# A minibinder against an Mce-associated membrane protein

The target is an Mce-associated membrane protein from Intrasporangiaceae, possibly just one domain of it. Its binding site runs along a helix and spreads onto neighbouring strands and loops. The binder is a 90-residue minibinder that meets it with its second and third helices and several loops, including a C-terminal tail. All structures and outcomes here come from computer prediction, not from measurement.

Target sequence: MVSRYYRDSVQGLYDPAKTNPSFFEASSIGSALVDNVNALNAAKAQKARLTGETKLKSVQHVDTDLAKDLKASPPTVPVVTFLVCYDVTGVNVLDRSGKSIVPTSRKATGLRLLGVVNYEYPSPDGWRVAYVQPKADKC

Starting binder: MERRRFSDKRRRVTEEDLNYLRSLKRELEESGGKISESEMRRRAQHLADQISVSELTEEELSLFSSFFKLYRKIYYDEDDDDFFSFFFSQ

This is the structural model for those sequences.
Amino acid sequence: MVSRYYRDSVQGLYDPAKTNPSFFEASSIGSALVDNVNALNAAKAQKARLTGETKLKSVQHVDTDLAKDLKASPPTVPVVTFLVCYDVTGVNVLDRSGKSIVPTSRKATGLRLLGVVNYEYPSPDGWRVAYVQPKADKC
Amino acid sequence: MERRRFSDKRRRVTEEDLNYLRSLKRELEESGGKISESEMRRRAQHLADQISVSELTEEELSLFSSFFKLYRKIYYDEDDDDFFSFFFSQ
Repeated sequence: MVSRYYRDSVQGLYDPAKTNPSFFEASSIGSALVDNVNALNAAKAQKARLTGETKLKSVQHVDTDLAKDLKASPPTVPVVTFLVCYDVTGVNVLDRSGKSIVPTSRKATGLRLLGVVNYEYPSPDGWRVAYVQPKADKC
Repeated sequence: MERRRFSDKRRRVTEEDLNYLRSLKRELEESGGKISESEMRRRAQHLADQISVSELTEEELSLFSSFFKLYRKIYYDEDDDDFFSFFFSQ
């Protein structure tokens, strides 16, 4: 799921005018989904698009908690957490004319903690990235 | 193949939901982080997980976005007004 989330977050912005916001629902939920839909809207407004791919330099499993109680208030859902070192060097942002608008100050890597949840556990198809916590500006 | 069935299980946002989110944002502003990060996350994510995010209007989405921006500022000191930061995840 982590790899799919990072792929979809870029791929969904290859042609923003043609991307339905629901495209991101296959890999994200909660605030992660809100972030993806916001990014899509920003790309549409600026007539910008992305090329390339985010590289995952490392994905470290941090914790697994499979407790599920959908009747709790608030509900308890299975969560697996990962510490992810991503690299966006290969991602480009192009304006309408095809000119790169990536700033020279772009941080090429970052460290994030991802919470991956499953409201349909034990179904393997129910996993989604629910939140992304910034941990460091570099790996 | 489309995965439209997943969005069919989420409901449309209601005015009660939006009022809850506004109240939660106010509580976050007033408490300055007194509520633990994990508890605040659980409350906000619970709401966001139940609604159809893809069907939000721009105004509705803006409320969710502004809440999560404030949340990141308070708990992670993230000041993310940069367009490219917006595209490369928070």

Each mutant is compared with the parent, meaning the best design so far, which stays in place until a mutant outperforms it.

## The tail, the second helix and the loops

Would the F84Y/Q90E mutant be preferred over the parent for engaging the target? No, the prediction favors neither. In the binder's tail, Phe84 only grazes the target's Val93, whereas Tyr84 rests on its Ala39 and Ala42. Glu90 gives the previously free end a hydrogen bond to the target's Ser105. The binder's Ser65 loses its bond to the target's Asn38, which may offset these gains.

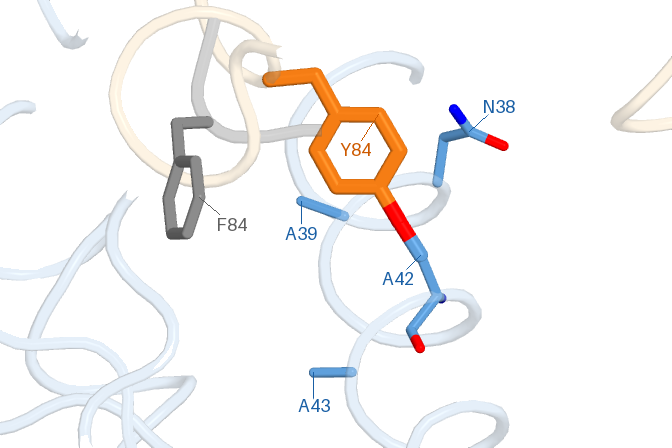
F84Y near the target's Asn38, Ala39, Ala42 and Ala43, with the old side chain gray, the new one orange and target residues blue. Each close-up shows one of several predicted models, with close polar atoms joined by dashes; the text goes by what most predictions agree on, which may be fewer bonds.

Does V53F with Q90H weaken the interaction? Yes, it is predicted to. The binder's Val53, in the loop between helices, fits against the target's Leu33, Val34 and Val37. Phe53 loses Val37 and bonds through its backbone to the target's Glu25, which the binder's Ser54 releases. The ring may be too bulky here, but His90 also makes new contacts, with the target's Tyr5 and Asp35, so the cause is uncertain.

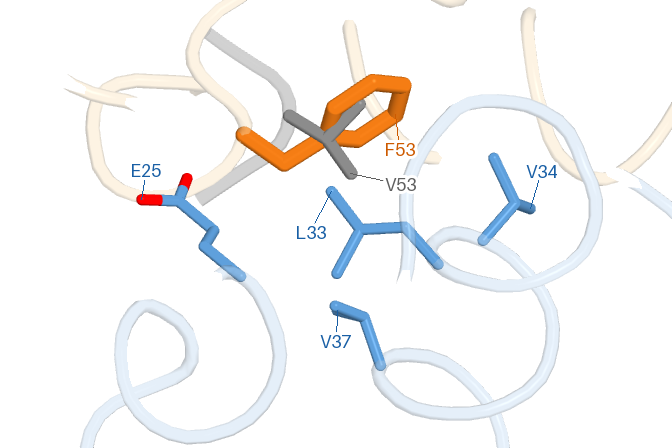
V53F beside the target's Glu25, Leu33, Val34 and Val37.

Is Q45R with F83W likely to improve, impair or maintain binding? It likely maintains it. Gln45, in the binder's second helix, hydrogen-bonds to the target's Ser31 and Ala130; Arg45 instead leans on its Val77, and the binder shifts. In the tail, where Phe83 has no lasting contact, Trp83 covers the target's Ala42, Gln46 and Ala48, perhaps compensating.

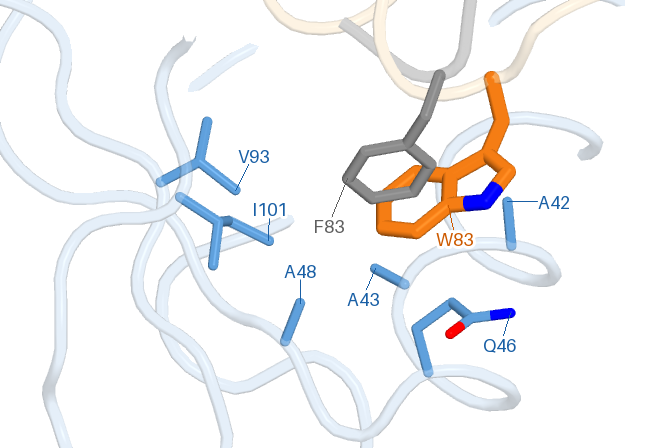
F83W near the target's Ala42, Ala43, Gln46 and Ala48.

Would F86P with F88L tighten or loosen the grip on the target? Tighten it, according to the prediction. The binder's Phe86 has no stable partner, but Pro86 sits against the target's Tyr86. Phe88 reaches only the target's Val93, while Leu88 adds its Ile101, Val102 and Pro103. The binder's Ser89 and Gln90 also gain hydrogen bonds, to the target's Lys107 and Ser105. Proline restricts the backbone and may help seat the tail on this nonpolar patch, though the replacements cannot be credited separately. This mutant becomes the parent.

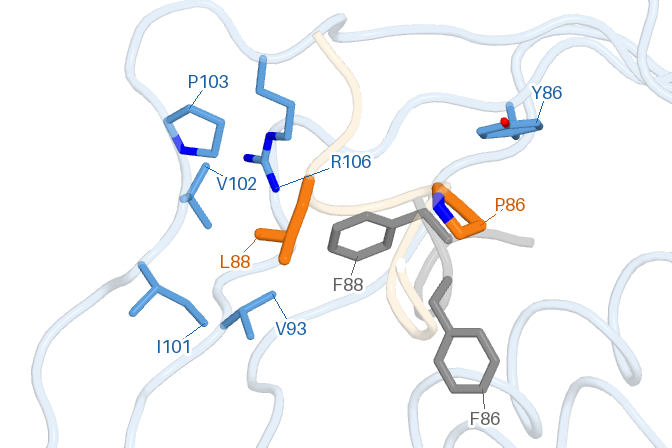
F86P and F88L, with the old binder overlaid on the new pose, near the target's Tyr86, Val93, Ile101, Val102 and Pro103.

Would ordering S7I with Q90N give me a better binder? No, an equivalent one is expected. In the binder's N-terminal loop, Ile7 is as peripheral as Ser7, just brushing the target's Glu120 and Arg128. The shorter Asn90 gives up packing against the target's Pro103 but keeps an amide and the bond to its Ser105.

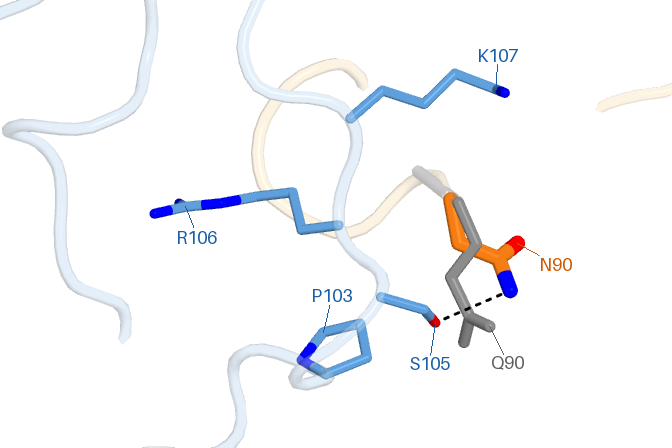
Q90N beside the target's Pro103, Ser105, Arg106 and Lys107.

## The helices and the base of the tail

How should the R41L/Y76W mutant rank against the parent? Below it in predicted binding. Leu41, in the binder's second helix, still lies against the target's Tyr131, as Arg41 does. In the third helix, Trp76 adds contact with the target's Val132 but lacks the hydroxyl of Tyr76 and loses the bond to the target's Gln133. The binder's Glu37 lets go of Gln133 too, so lost polar pairing may contribute.

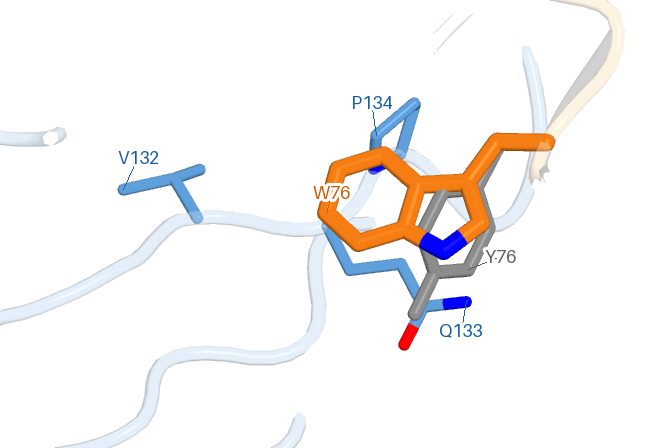
Y76W against the target's Val132, Gln133 and Pro134.

Would the H46N/F83P mutant be preferred over the parent? Yes, it is predicted to bind better. In the binder's second helix, His46 touches the target's Pro74 and Pro75, and Asn46 only Pro74. In the tail, Pro83 keeps the target's Ala42 but drops its Asn38. Those smaller footprints do not explain the gain. A second proline may steady the tail, where Phe84 now reaches the target's Gln46 and Gln90 bonds to its Lys107. Both replacements pass into the new parent.

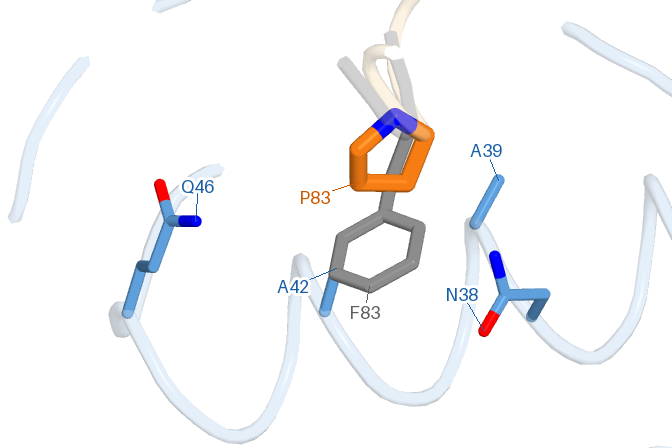
F83P near the target's Asn38, Ala39, Ala42 and Gln46.

Does E37Y with Q45L weaken the interaction? Yes, the modelled interaction is weaker. Both lie in the binder's second helix, where Tyr37 keeps the bond Glu37 makes to the target's Gln133. Leu45 rests on the target's Tyr131 but cannot hydrogen-bond to its Ser31 and Ala130, and the binder's Asp49 loses its bond to the target's Gly30. Since the Arg45 mutant holds level without the Gln45 bonds, their loss is at most a partial explanation.

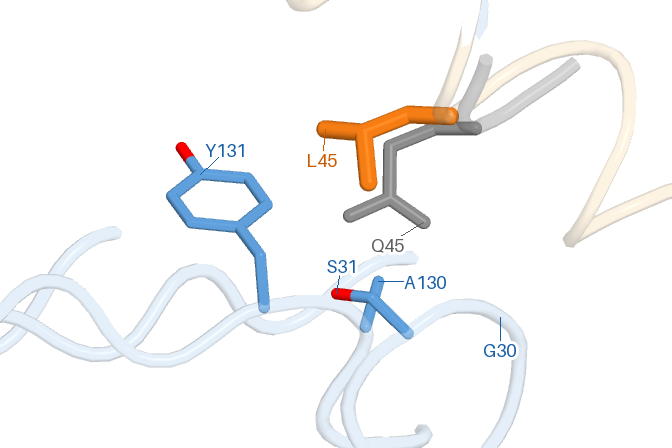
Q45L near the target's Gly30, Ser31, Ala130 and Tyr131.

Is R41F with F84Y likely to improve, impair or maintain binding? It likely maintains it. The binder's Phe41 takes over the contact with the target's Tyr131, suggesting that a positive charge is unnecessary here. Tyr84 keeps the packing of Phe84 on the target's Ala42, Ala43 and Gln46 and adds hydrogen bonds to Ala42 and Gln46, for no net benefit.

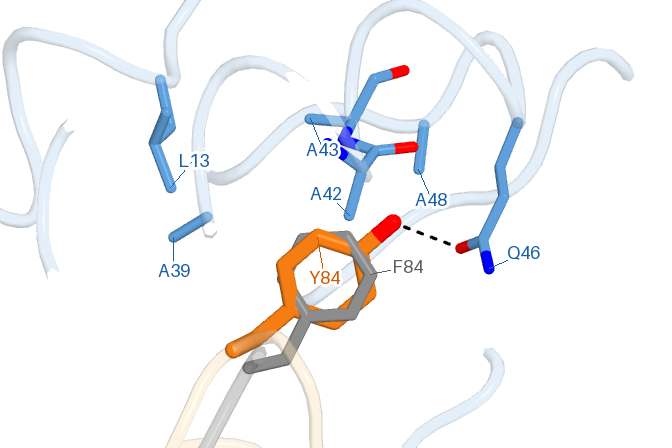
F84Y beside the target's Ala39, Ala42, Ala43 and Gln46.

## The tail and the hydrophobic face of the third helix

Would P86V with L88F tighten or loosen the grip? The prediction is a looser grip. The binder's Val86 leaves the target's Tyr86 and only skims the target helix. The restored Phe88 touches the same four residues as Leu88, but the pose moves, and the binder's Pro83 and Phe84 come off the target's Ala42. Proline's rigidity, leucine's smaller size or both may help position the tail.

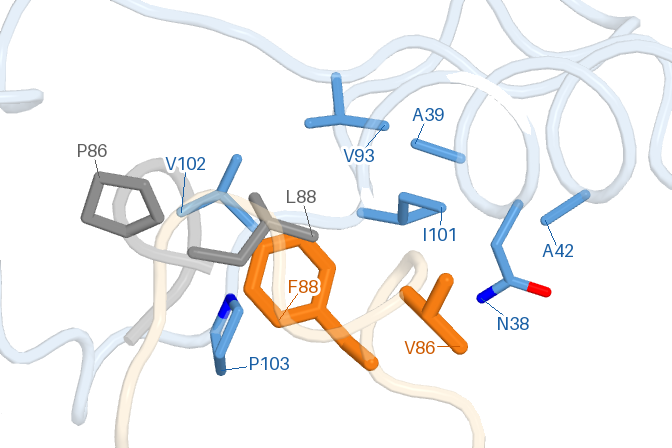
P86V and L88F, with the old binder overlaid on the new pose, near the target's Asn38, Ala42, Val93, Ile101 and Pro103.

Would ordering R41I with F64L give me a better binder? No, a far worse one is expected. The binder's Ile41 loses the target's Tyr131, which arginine, leucine and phenylalanine all reach. In the third helix, Leu64 still meets the target's Val34, though with a smaller side chain than Phe64. Isoleucine's branching near the backbone may fit poorly, or the missing ring may loosen packing, but the contacts hardly account for so large a drop.

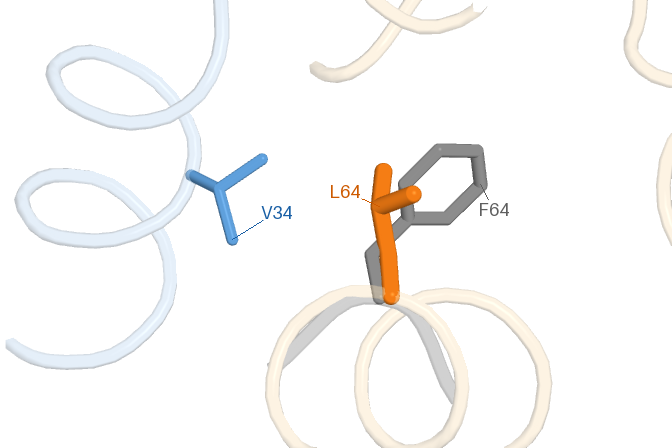
F64L against the target's Val34.

How should the F84Y/S89D mutant rank against the parent? Below it in predicted binding. The binder's Tyr84 leaves the target's Ala42 and Ala43, lying instead on its Gln46 and Ile101. Asp89 forms a salt bridge with the target's Arg112 but gives up the backbone pairing between Ser89 and the target's Lys107. Because two earlier Tyr84 mutants hold level, the aspartate may be drawing the tail out of place.

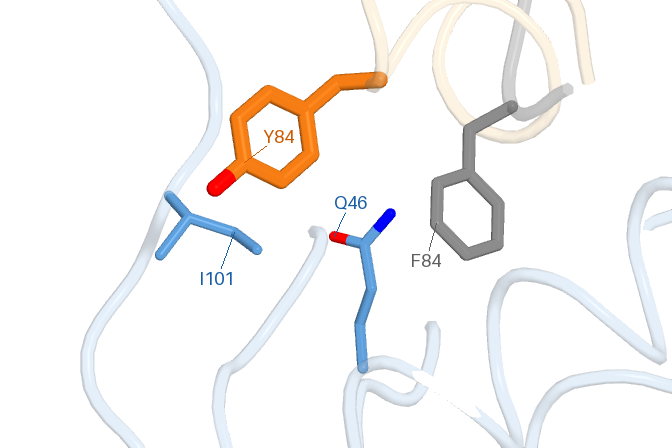
F84Y, with the old binder overlaid on the new pose, near the target's Gln46 and Ile101.

Would the E37A/F68L mutant be preferred over the parent? No, their predicted binding is similar. The binder's Ala37 cannot bond to the target's Gln133, so that link from Glu37 appears dispensable, as do the Gln45 bonds to the target's Ser31, also lost here. In the third helix, Leu68 covers the target's Ser31 and Val34 as Phe68 does, suggesting that an aliphatic side chain suffices.

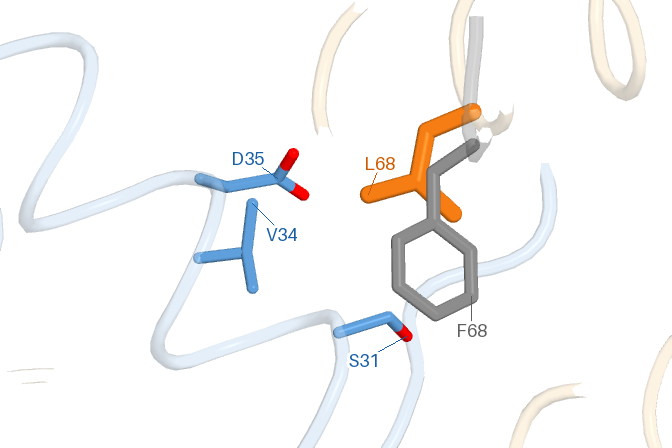
F68L near the target's Ser31, Val34 and Asp35.

## The outer loops and the start of the third helix

Does F84H with Q90L weaken the interaction? No, it is essentially unaffected in the prediction. The binder's His84 trades the packing of Phe84 for a backbone hydrogen bond to the target's Gln46. Leu90 abandons the target's Ser105 and Lys107 for its nonpolar Leu50. Although Pro83 and Pro86 lose their partners, the tail seems to have found a comparable arrangement.

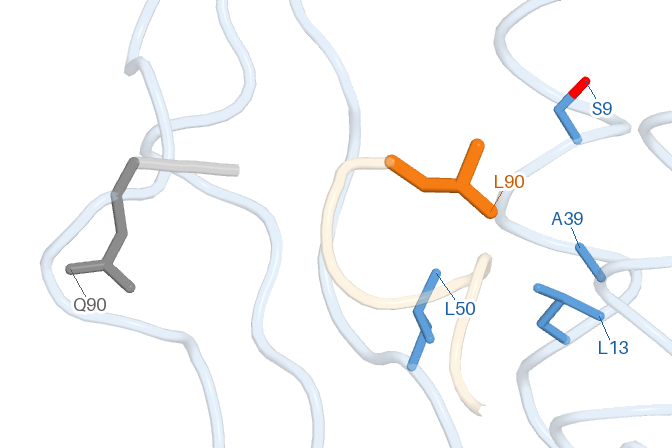
Q90L, with the old binder overlaid on the new pose, near the target's Ser9, Leu13, Ala39 and Leu50.

Is R41Q with S89L likely to improve, impair or maintain binding? It likely maintains it. The binder's Gln41, unbranched near the backbone like arginine, stays on the target's Tyr131. Leu89 preserves the backbone bond to the target's Lys107 and adds packing against its Tyr86, Val88 and Thr109. The binder's Pro86 loses Tyr86, so one contact may simply replace another.

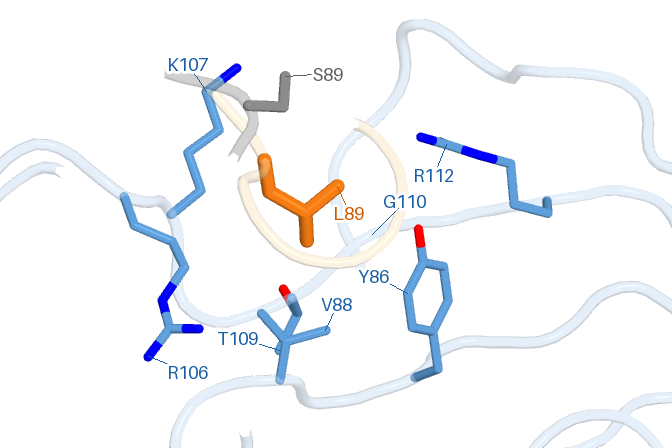
S89L among the target's Tyr86, Val88, Lys107 and Thr109.

Would F87P with Q90N tighten or loosen the grip? Loosen it, by prediction. The binder's Phe87 nestles among the target's Val10, Leu50, Val88 and Val91, with a backbone bond to its Arg106; Pro87 merely brushes Val88. The pose shifts, Asn90 bonds to the target's Tyr86 instead of Ser105, and the binder's Leu88 slips off the target's Ile101 and Val102. With Asn90 tolerated earlier, losing the aromatic anchor is the likelier cause.

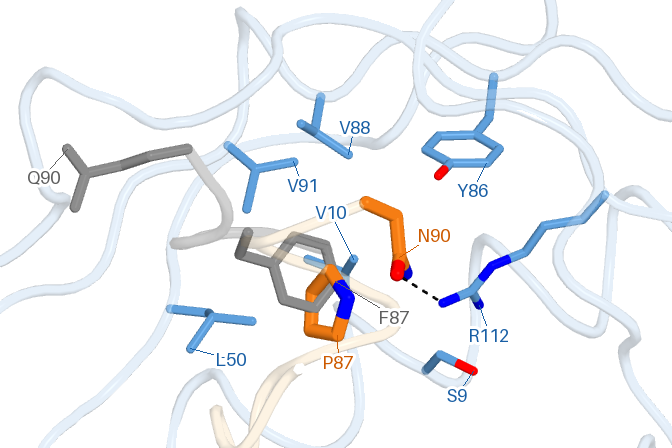
F87P and Q90N, with the old binder overlaid on the new pose, near the target's Val10, Leu50, Tyr86, Val88 and Val91.

Would ordering R10L with F84Y give me a better binder? No, a worse one is expected. In the binder's N-terminal loop, Arg10 grazes the target's Ile29 and Tyr119, while Leu10 makes no lasting contact. The pose changes, and Tyr84 moves from the target helix to the target's Ile101 and Pro103. Tyrosine is tolerated here in other mutants, so these contacts leave the cause unclear.

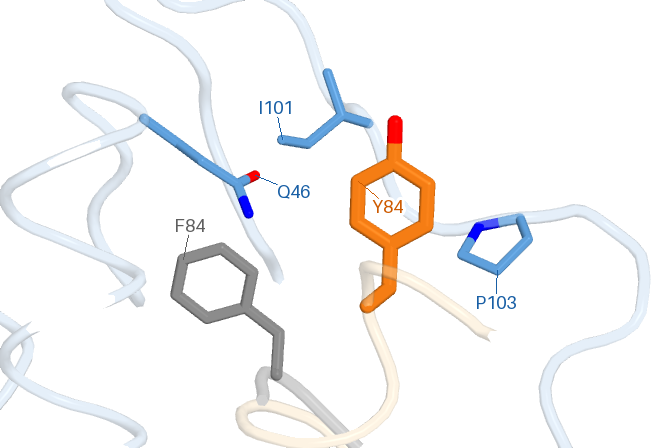
F84Y, with the old binder overlaid on the new pose, near the target's Gln46, Ile101 and Pro103.

How should the R4P/L61Y mutant rank against the parent? Far below it in predicted binding. Pro4, like Arg4, stays at the fringe near the target's Glu120. In the binder's third helix, Leu61 fits against the target's Val37 and Asn38; Tyr61 adds Val34 and hydrogen bonds to the target's backbone, while the binder's Tyr76 loses its bond to the target's Gln133. The larger ring may strain the fit between helices, though an effect of Pro4 cannot be excluded.

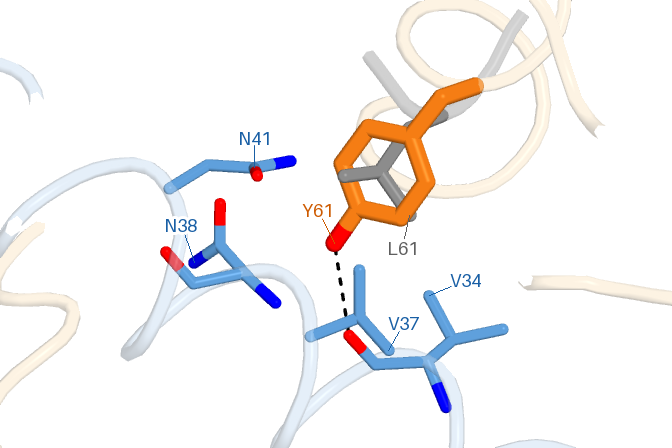
L61Y against the target's Val34, Val37, Asn38 and Asn41.

## What the target wants from a binder

The best design carries H46N, F83P, F86P and F88L, and is predicted to bind better than the starting binder, with a confidently modelled interface.

Final binder: MERRRFSDKRRRVTEEDLNYLRSLKRELEESGGKISESEMRRRAQNLADQISVSELTEEELSLFSSFFKLYRKIYYDEDDDDPFSPFLSQ

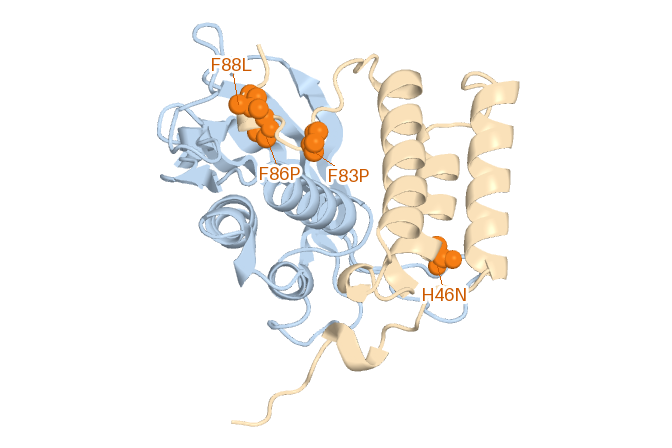
The final complex, with the target pale blue, the binder pale orange and side chains that differ from the start as orange spheres.

The predictions favor a fitted hydrophobic face against the target's Leu33, Val34 and Val37, supplied by the binder's Val53, Leu61, Phe64 and Phe68, with leucine acceptable at 68. Polar contacts surround it: the binder's Gln45, Asp49, Arg72 and Tyr76 pair with the target's Ser31, Tyr119, Asp35 and Gln133, respectively. Binder position 41 appears to need a side chain that reaches the target's Tyr131, charged or not.

In the tail, they favor prolines at 83 and 86, an aromatic anchor at 87, and leucine at 88 against the target's Val93 and Ile101 to Pro103. Positions 84 and 90 accept several side chains, and extra hydrogen bonds there do not by themselves improve predicted binding.

The replacements to be wariest of are larger rings at 53, 61 and 76, isoleucine at 41, leucine at 45 or 64, proline at 87 and aspartate at 89. Each appears only alongside another replacement, so these cautions remain inferences.